Researcher: The target is a transcription regulator from Lactiplantibacillus, possibly just one domain of it. Its site is largely helical, mixing hydrophobic surfaces with charged residues and a few loops.

Target sequence: MQQPISYVLDIMHLERDLKRLTSRWATTTGLKLNELRILVYVQQHPGVQIGEVATALTVAKASLAQNIGTLIDNGWLSSQPLQHDRRLRVLTLTPKGDEWMEKVDNQLEASLSTKPAQNLADRLNTLQV

The starting design is a 90-residue minibinder: NDDEEEDLREADRQLGILAPQFKRALRRFQAAVAGDKRDDPGAQREIAETFAELVRLLLFVTFAVDDAKAQGNPRKKSVLYVKFAEHLAQ

In silico complex, binder last:
């Protein structure tokens, strides 16, 4: 049975093309890649505990704590006590963070004209799943 | 190795949540590209929207792989991509 194996190379090529696309995001969005990674993670997991973010992401814990602190200080993230255990801190995007993520989404849509995005789009169009 | 197995199990669960979303967005993208005759603005908008969704879903896949501490480990990375491929085949 070879169907899952036939997809694996395609997925690895998609990852390569994605990395080429995202290498340009720092210059077009104004966020460092690690900052964007944290914001995207919190957007997908609203109310995630700070300790869970440190566990979930593979960056060094000291660097992650600094990045989260910077994002809070600059108004991108909000940290609040968990309602049922006030010793635990949870993260959500602020209204500024929500607006910024909308701009990131718009920039992704606009990036379709770039060569890295077109390469990724071409691979996605030929992927047989 | 209980810690390694738990990391892989959590990543596998995340990949299982992502695969149907990726598959649906991929089908919409491919249909929009196939239906784009004479640069139809509605088809062009659908292509752009589904492409952006696919990029976000692929980012979440790479985050799940990173969360399992697999990026510097080719064996773990291969296992997780096989698991994602298995979810897509369903």
């Amino acid at each position: 049975m070879q169907q899952p194996i036939s997809y694996v190379l395609d997925i690895m090529h998609l990852e390569r093309d994605l990395k080429r696309l995202t290498s340009r995001w720092a210059t077009t969005t104004g966020l460092k890649l690690n900052e964007l990674r944290i914001l995207v993670y919190v957007q997908q997991h609203p109310g995630v505990q700070i300790g869970e973010v440190a566990t979930a992401l593979t960056v060094a814990k000291a660097s992650l704590a600094q990045n989260i602190g910077t994002l809070i200080d600059n108004g991108w993230l909000s940290s609040q006590p968990l309602q049922h255990d006030r010793r635990l801190r949870v993260l959500t995007l602020t209204p500024k963070g929500d607006e910024w993520m909308e701009k990131v989404d718009n920039q992704l849509e606009a990036s379709l004209s770039t060569k890295p995005a077109q390469n990724l789009a071409d691979r996605l169009n030929t992927l047989q799943v | 190795n209980d810690d390694e197995e738990e990391d892989l199990r959590e990543a596998d669960r995340q990949l299982g949540i992502l695969a149907p979303q990726f598959k649906r967005a991929l089908r919409r993208f491919q249909a929009a590209v196939a239906g784009d005759k004479r640069d139809d603005p509605g088809a062009q908008r659908e292509i752009a929207e589904t492409f952006a969704e696919l990029v976000r879903l692929l980012l979440f896949v790479t985050f799940a792989v990173d969360d399992a501490k697999a990026q510097g480990n080719p064996r773990k990375k291969s296992v997780l991509y096989v698991k994602f491929a298995e979810h897509l085949a369903q």

Modeller: All the structures and outcomes we discuss are predictions rather than experimental measurements. Each candidate makes substitutions in the reference, meaning the best binder so far, and is compared with it.

Researcher: In binder helix 1, Gln30 hydrogen-bonds to the backbone of target Leu124, Asn125 and Leu127, while binder Val33 rests against that asparagine. Gln30Leu with Val33Asp: keep or toss, binding-wise?

Modeller: Toss; predicted binding is far worse, and no reliable bound structure emerges. Leucine's side chain cannot make those hydrogen bonds, and aspartate puts a charge where valine packed. Either or both could be responsible.

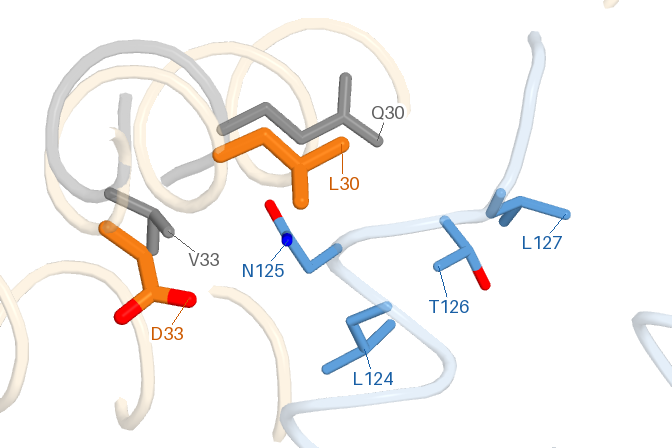
Gln30Leu and Val33Asp overlaid on the reference pose, with old side chains gray, new ones orange and target Leu124 to Leu127 blue. Throughout, dashed lines are the polar contacts of just the one model drawn; the text goes by what most predictions agree on, which may be fewer bonds.

Researcher: Binder Lys23, also in helix 1, touches target Val129. Which way does Lys23Arg shift affinity?

Modeller: Neither way; predicted affinity is about the same. Arginine still touches the valine, so one long, positive side chain probably stands in for the other.

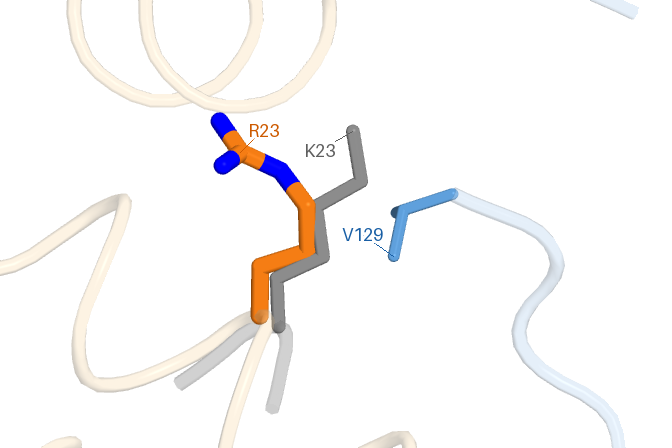
Lys23Arg beside target Val129.

Researcher: In binder helix 3, Phe84 lies against target Ile11. Is Phe84Tyr predicted to bind more strongly?

Modeller: No, it appears comparable. Tyrosine keeps the same contact, suggesting that the ring does the packing and the hydroxyl adds little.

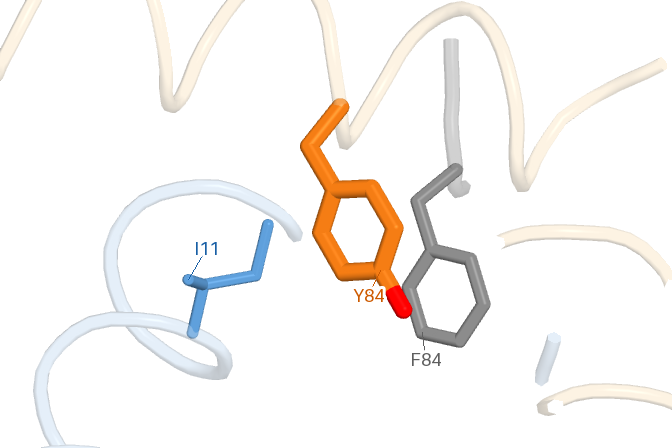
Phe84Tyr beside target Ile11.

Researcher: Phe22 in binder helix 1 packs against target Leu124 and Leu127. Phe22Met: keep or toss?

Modeller: Toss; modelled binding worsens. Methionine only grazes both leucines, and binder helix 3 loses contact with target Pro4. A slender, flexible chain probably fills this hydrophobic patch less well than a broad ring.

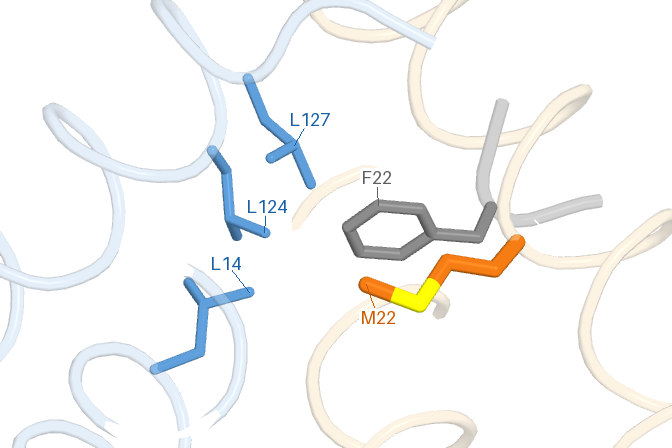
Phe22Met with target Leu14, Leu124 and Leu127.

Researcher: Glu49 in binder helix 2 just brushes target Glu109. In which direction does Glu49Asp move affinity?

Modeller: Neither; expected affinity is essentially unchanged. The shorter acid makes no persistent contact with the target, but there was apparently little to lose.

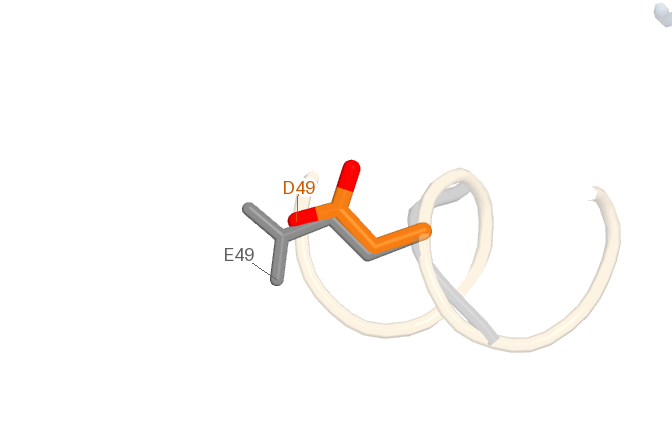
Glu49Asp, with the reference binder overlaid on the new pose and no target residue close enough to draw.

Researcher: Glu49Ala removes that same side chain's charge near target Glu109. Is it predicted to bind more strongly?

Modeller: No, it looks similar. Alanine has no lasting target contact either. Since glutamate, aspartate and alanine fare alike, this position probably contributes little to the interface.

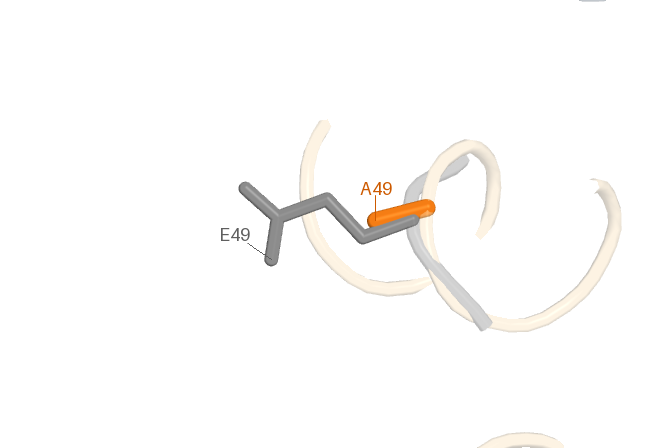
Glu49Ala, with the reference binder overlaid on the new pose and no target residue within drawing range.

Researcher: Binder Lys23 meets target Val129, and Glu86 in binder helix 3 meets target Pro4. Lys23Leu with Glu86Met: keep or toss?

Modeller: Either; predicted binding hardly moves. Leucine retains the valine contact, while methionine finds no steady partner. Neither original charge seems essential, although opposing effects could cancel. The starting design remains the reference.

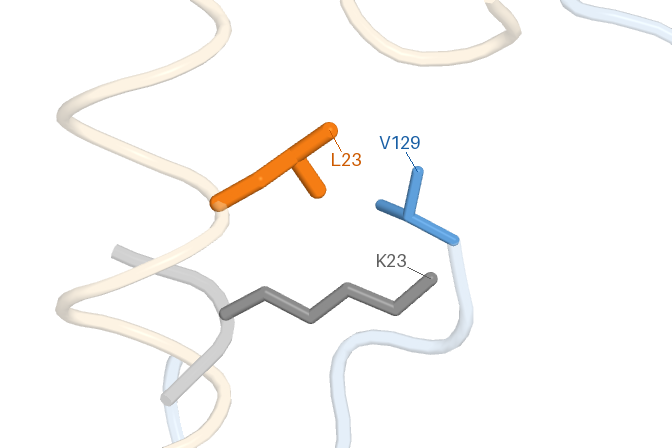
Lys23Leu beside target Val129.

Researcher: Phe63 in binder helix 2 rests on target Arg37 and Val40. Which way does Phe63Leu shift affinity?

Modeller: Upward; predicted affinity rises, and this becomes the reference. Leucine keeps target Arg37 and trades Val40 for Leu57. Elsewhere, binder Leu59 exchanges target Trp25 for Leu36, and binder Arg56 forms a salt bridge with target Asp105. In these surroundings, the smaller side chain may let helix 2 settle more favorably.

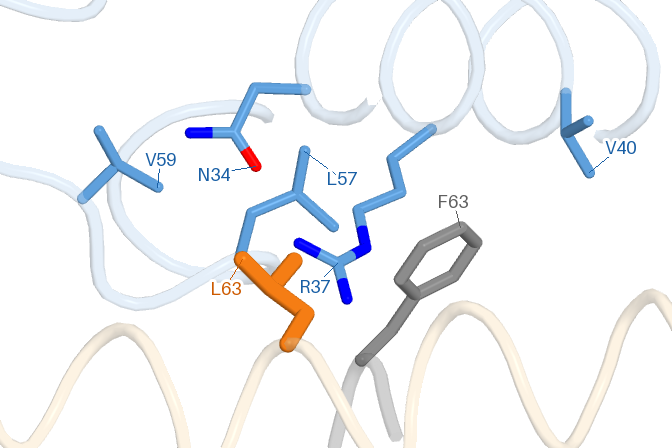
Phe63Leu among target Asn34, Arg37, Val40, Leu57 and Val59.

Researcher: One helical turn away, binder Phe60 now contacts target Arg37, Val40, Tyr41 and Leu57. Is Phe60Tyr predicted to bind more strongly?

Modeller: No, it is predicted to bind more weakly. Tyrosine only skims target Arg37 and Val40, and binder Asp66 loses a salt bridge to target Lys19. This largely hydrophobic spot may have trouble accommodating the hydroxyl's extra length and polarity.

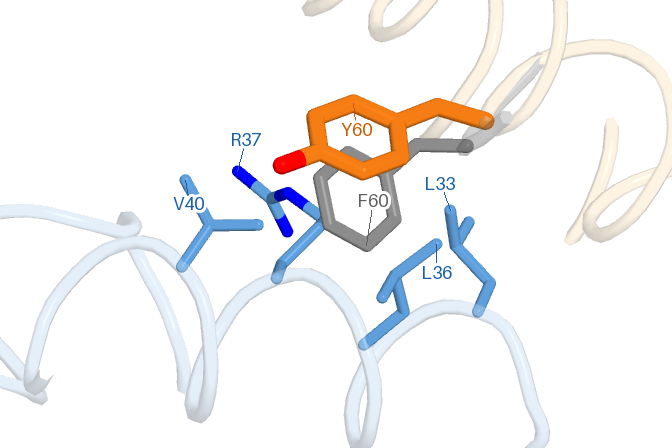
Phe60Tyr near target Leu33, Leu36, Arg37 and Val40, with the reference binder overlaid on the new pose.

Researcher: Take binder Phe60 again, on that same patch, together with Lys77 in binder helix 3, which pairs with target Glu15 but sits near positive target Lys19. Phe60Leu with Lys77Met: keep or toss?

Modeller: Keep; computed binding improves, and both substitutions join the reference. Binder Leu60 packs against target Val40, Tyr41 and Leu57, whereas Met77 has no consistent contact with the target. Leucine may fit more comfortably, and removing the lysine may relieve repulsion at the cost of a salt bridge. Because they change together, neither can take the credit alone.

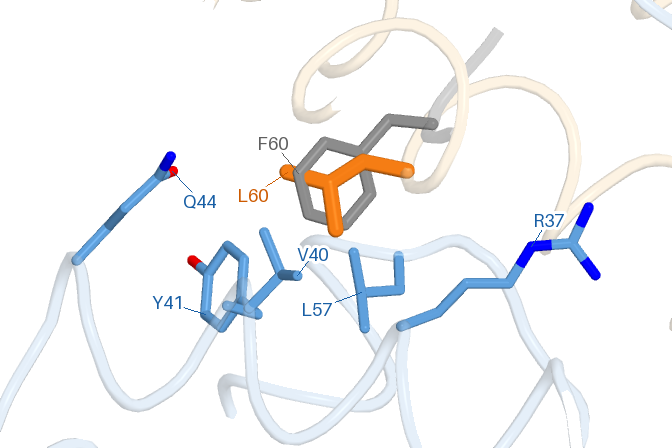
Phe60Leu among target Arg37, Val40, Tyr41, Gln44 and Leu57.

Researcher: Leu26 in binder helix 1 nestles against target Leu124, Leu127 and Val129. Where does Leu26Trp take affinity?

Modeller: Downward; predicted affinity drops sharply. The binder cannot be placed with confidence, so its contacts are unknown. Tryptophan's double ring is plausibly too bulky for the space leucine occupies.

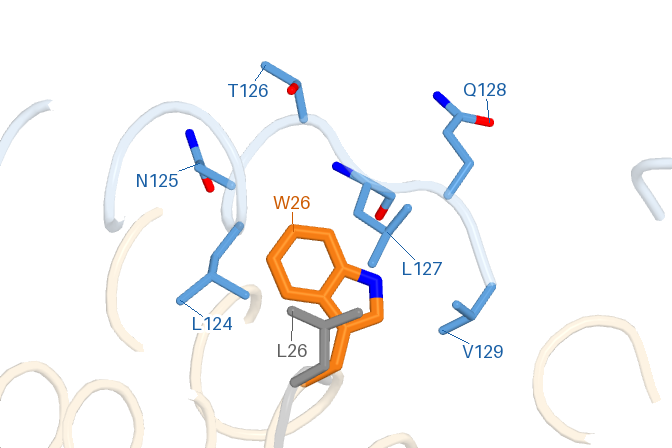
Leu26Trp overlaid on the reference pose beside target Leu124 to Val129.

Researcher: Binder Leu63 now touches target Asn34, Arg37, Leu57 and Val59. Is the reversal, Leu63Phe, predicted to bind more strongly?

Modeller: Yes, modelled binding strengthens, making this the reference. The ring keeps those partners and also reaches target Ile38. Leucine was favored earlier, but the binder has since acquired Leu60 and Met77. One possibility is that neighboring phenylalanines at 60 and 63 hinder the helix's fit, whereas leucine at 60 leaves room for a ring at 63.

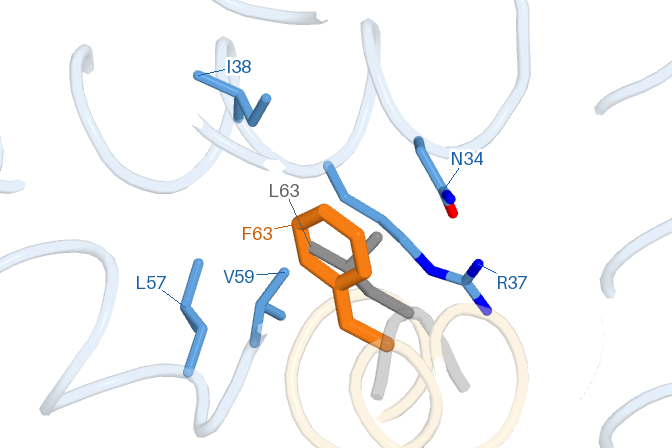
Leu63Phe among target Asn34, Arg37, Ile38, Leu57 and Val59.

Researcher: Early in binder helix 1, Glu10 touches target Thr55 and binder Ala11 touches target Thr58. Glu10Asn with Ala11Phe: keep or toss?

Modeller: Either; predicted binding is much the same, so the reference stands. Asparagine hydrogen-bonds to target Thr58 and the backbone of Thr55, and phenylalanine lies against Thr58. The new hydrogen bonds may merely replace ones made with water.

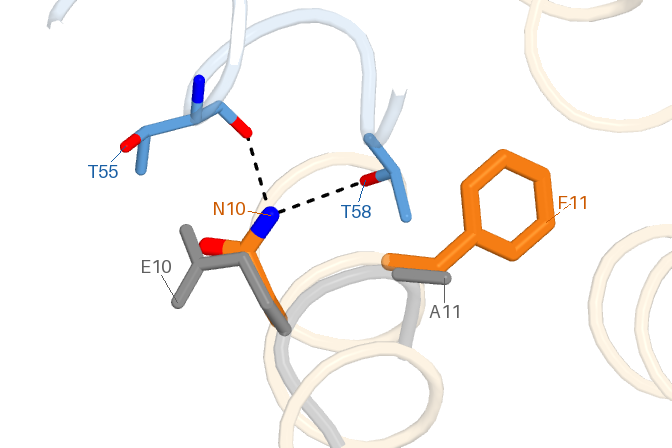
Glu10Asn and Ala11Phe beside target Thr55 and Thr58.

Researcher: Arg56 in binder helix 2 leans on target Val40 and forms a salt bridge with target Asp105. Which way does Arg56Met shift affinity?

Modeller: Downward; expected affinity falls a long way. Methionine preserves the valine contact but cannot pair with the aspartate, and binder contacts with target Thr55, Thr58 and Leu108 disappear. Losing the positive charge is the likely cause. Still, that bridge also appears with Lys23Arg and Glu49Ala without a predicted gain, so it may not explain everything.

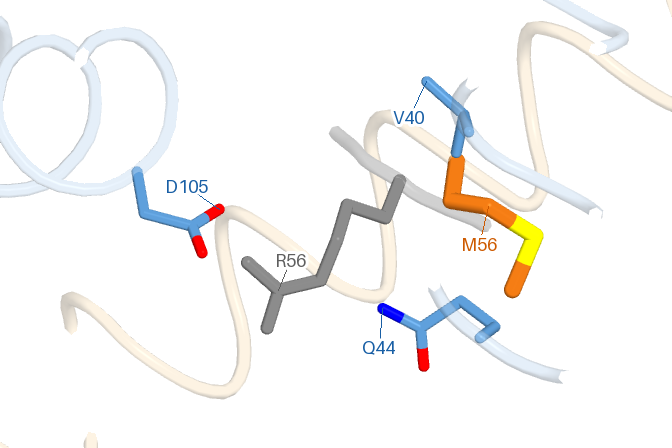
Arg56Met with target Val40, Gln44 and Asp105.

Researcher: Binder Phe63 sits among target Asn34, Arg37, Ile38, Leu57 and Val59. Is Phe63Tyr predicted to bind more strongly?

Modeller: No, it appears comparable. Tyrosine retains that packing and adds a hydrogen bond to target Asn67. Having a polar partner may offset the cost of burying the hydroxyl, which would explain why tyrosine is tolerated here but not at binder position 60.

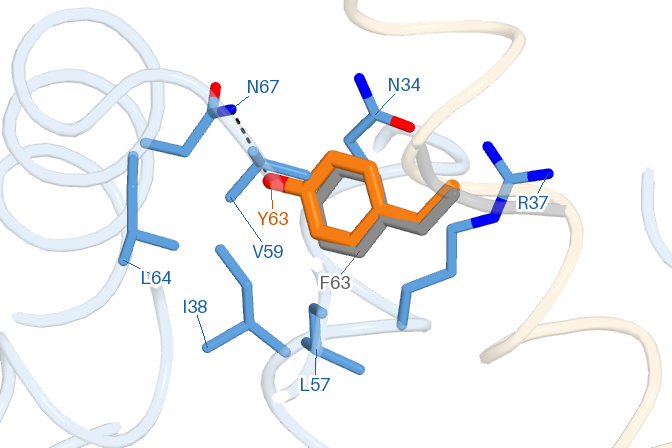
Phe63Tyr with target Asn34, Arg37, Ile38, Leu57, Val59 and Asn67.

Researcher: Along helix 2 from Phe63 and its pocket, binder Ala52 touches target Leu108. Ala52Glu with Phe63Met: keep or toss?

Modeller: Either; computed binding is about level, and neither is carried forward. Glutamate keeps the leucine contact but approaches negative target Glu109. Methionine reaches all the ring's partners, including target Ile38, which leucine missed. Reach may matter more than aromaticity here, though the paired substitutions could mask each other.

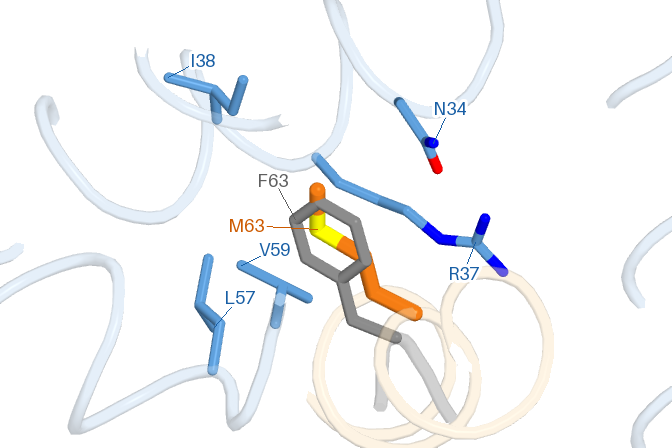
Phe63Met among target Asn34, Arg37, Ile38, Leu57 and Val59.

Researcher: Back to binder Glu10, resting against target Thr55. In which direction does Glu10Phe move affinity?

Modeller: Neither; predicted affinity stays about the same. Phenylalanine touches the same threonine. With an acid, an amide and a ring all tolerated, this contact seems undemanding.

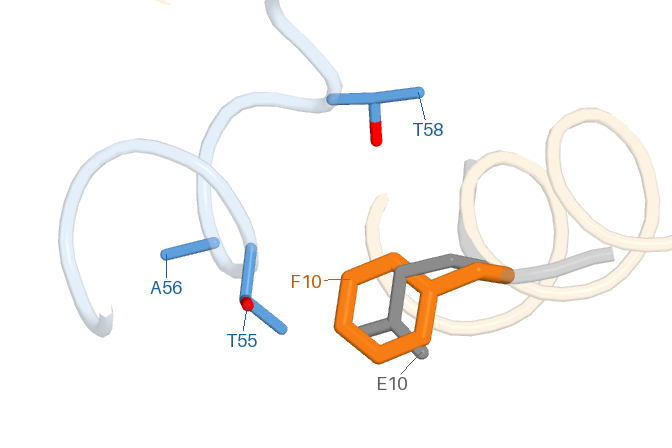
Glu10Phe beside target Thr55, Ala56 and Thr58.

Researcher: Asp67 in binder helix 2 touches target Val59 and hydrogen-bonds to target Ser63 and the backbone of Ala60. Is Asp67Glu predicted to bind more strongly?

Modeller: No, it looks equivalent. Glutamate keeps target Val59 and Ser63, but swaps the backbone hydrogen bond for one to target Asn34, probably an even trade.

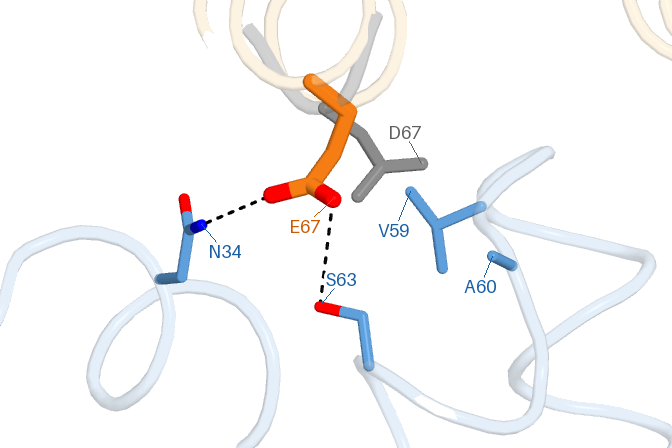
Asp67Glu with target Asn34, Val59, Ala60 and Ser63.

Researcher: Which design comes out best overall?

Modeller: The one carrying Phe60Leu and Lys77Met, with Phe63 restored. It is predicted to bind far better than the start, and its interface is modelled with confidence.

Final sequence: NDDEEEDLREADRQLGILAPQFKRALRRFQAAVAGDKRDDPGAQREIAETFAELVRLLLLVTFAVDDAKAQGNPRKMSVLYVKFAEHLAQ

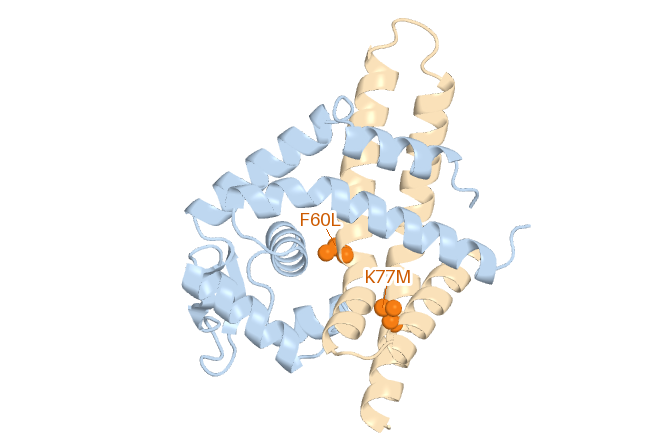
The final complex, with the target pale blue, the binder pale orange and the Phe60Leu and Lys77Met side chains as orange spheres.

Researcher: So what does this target want from a binder?

Modeller: The predictions favor hydrophobic side chains of closely fitting size, supported by well-placed polar groups. Around target Leu124 and Leu127, that means a ring at binder position 22 and leucine at 26, alongside Gln30 for backbone hydrogen bonds and Val33, those two being examined only together.

On binder helix 2, they favor arginine at 56 facing target Asp105, and leucine at 60 against target Val40, Tyr41 and Leu57, a choice seen only with binder Met77. In that setting, binder position 63 prefers a side chain reaching target Ile38: phenylalanine, tyrosine or apparently methionine. Binder Phe51, Leu59 and Tyr81 also pack against the target, and binder Asp66 pairs with target Lys19 and Arg37, but no candidate probes their importance.

The predictions argue against binder Met22, Trp26, Met56, Tyr60, and Leu30 combined with Asp33. They are largely indifferent to the substitutions tried at binder positions 10, 11, 23, 49, 52, 67, 84 and 86. An extra hydrogen bond need not improve modelled binding, and a position is worth revisiting once its neighbors change.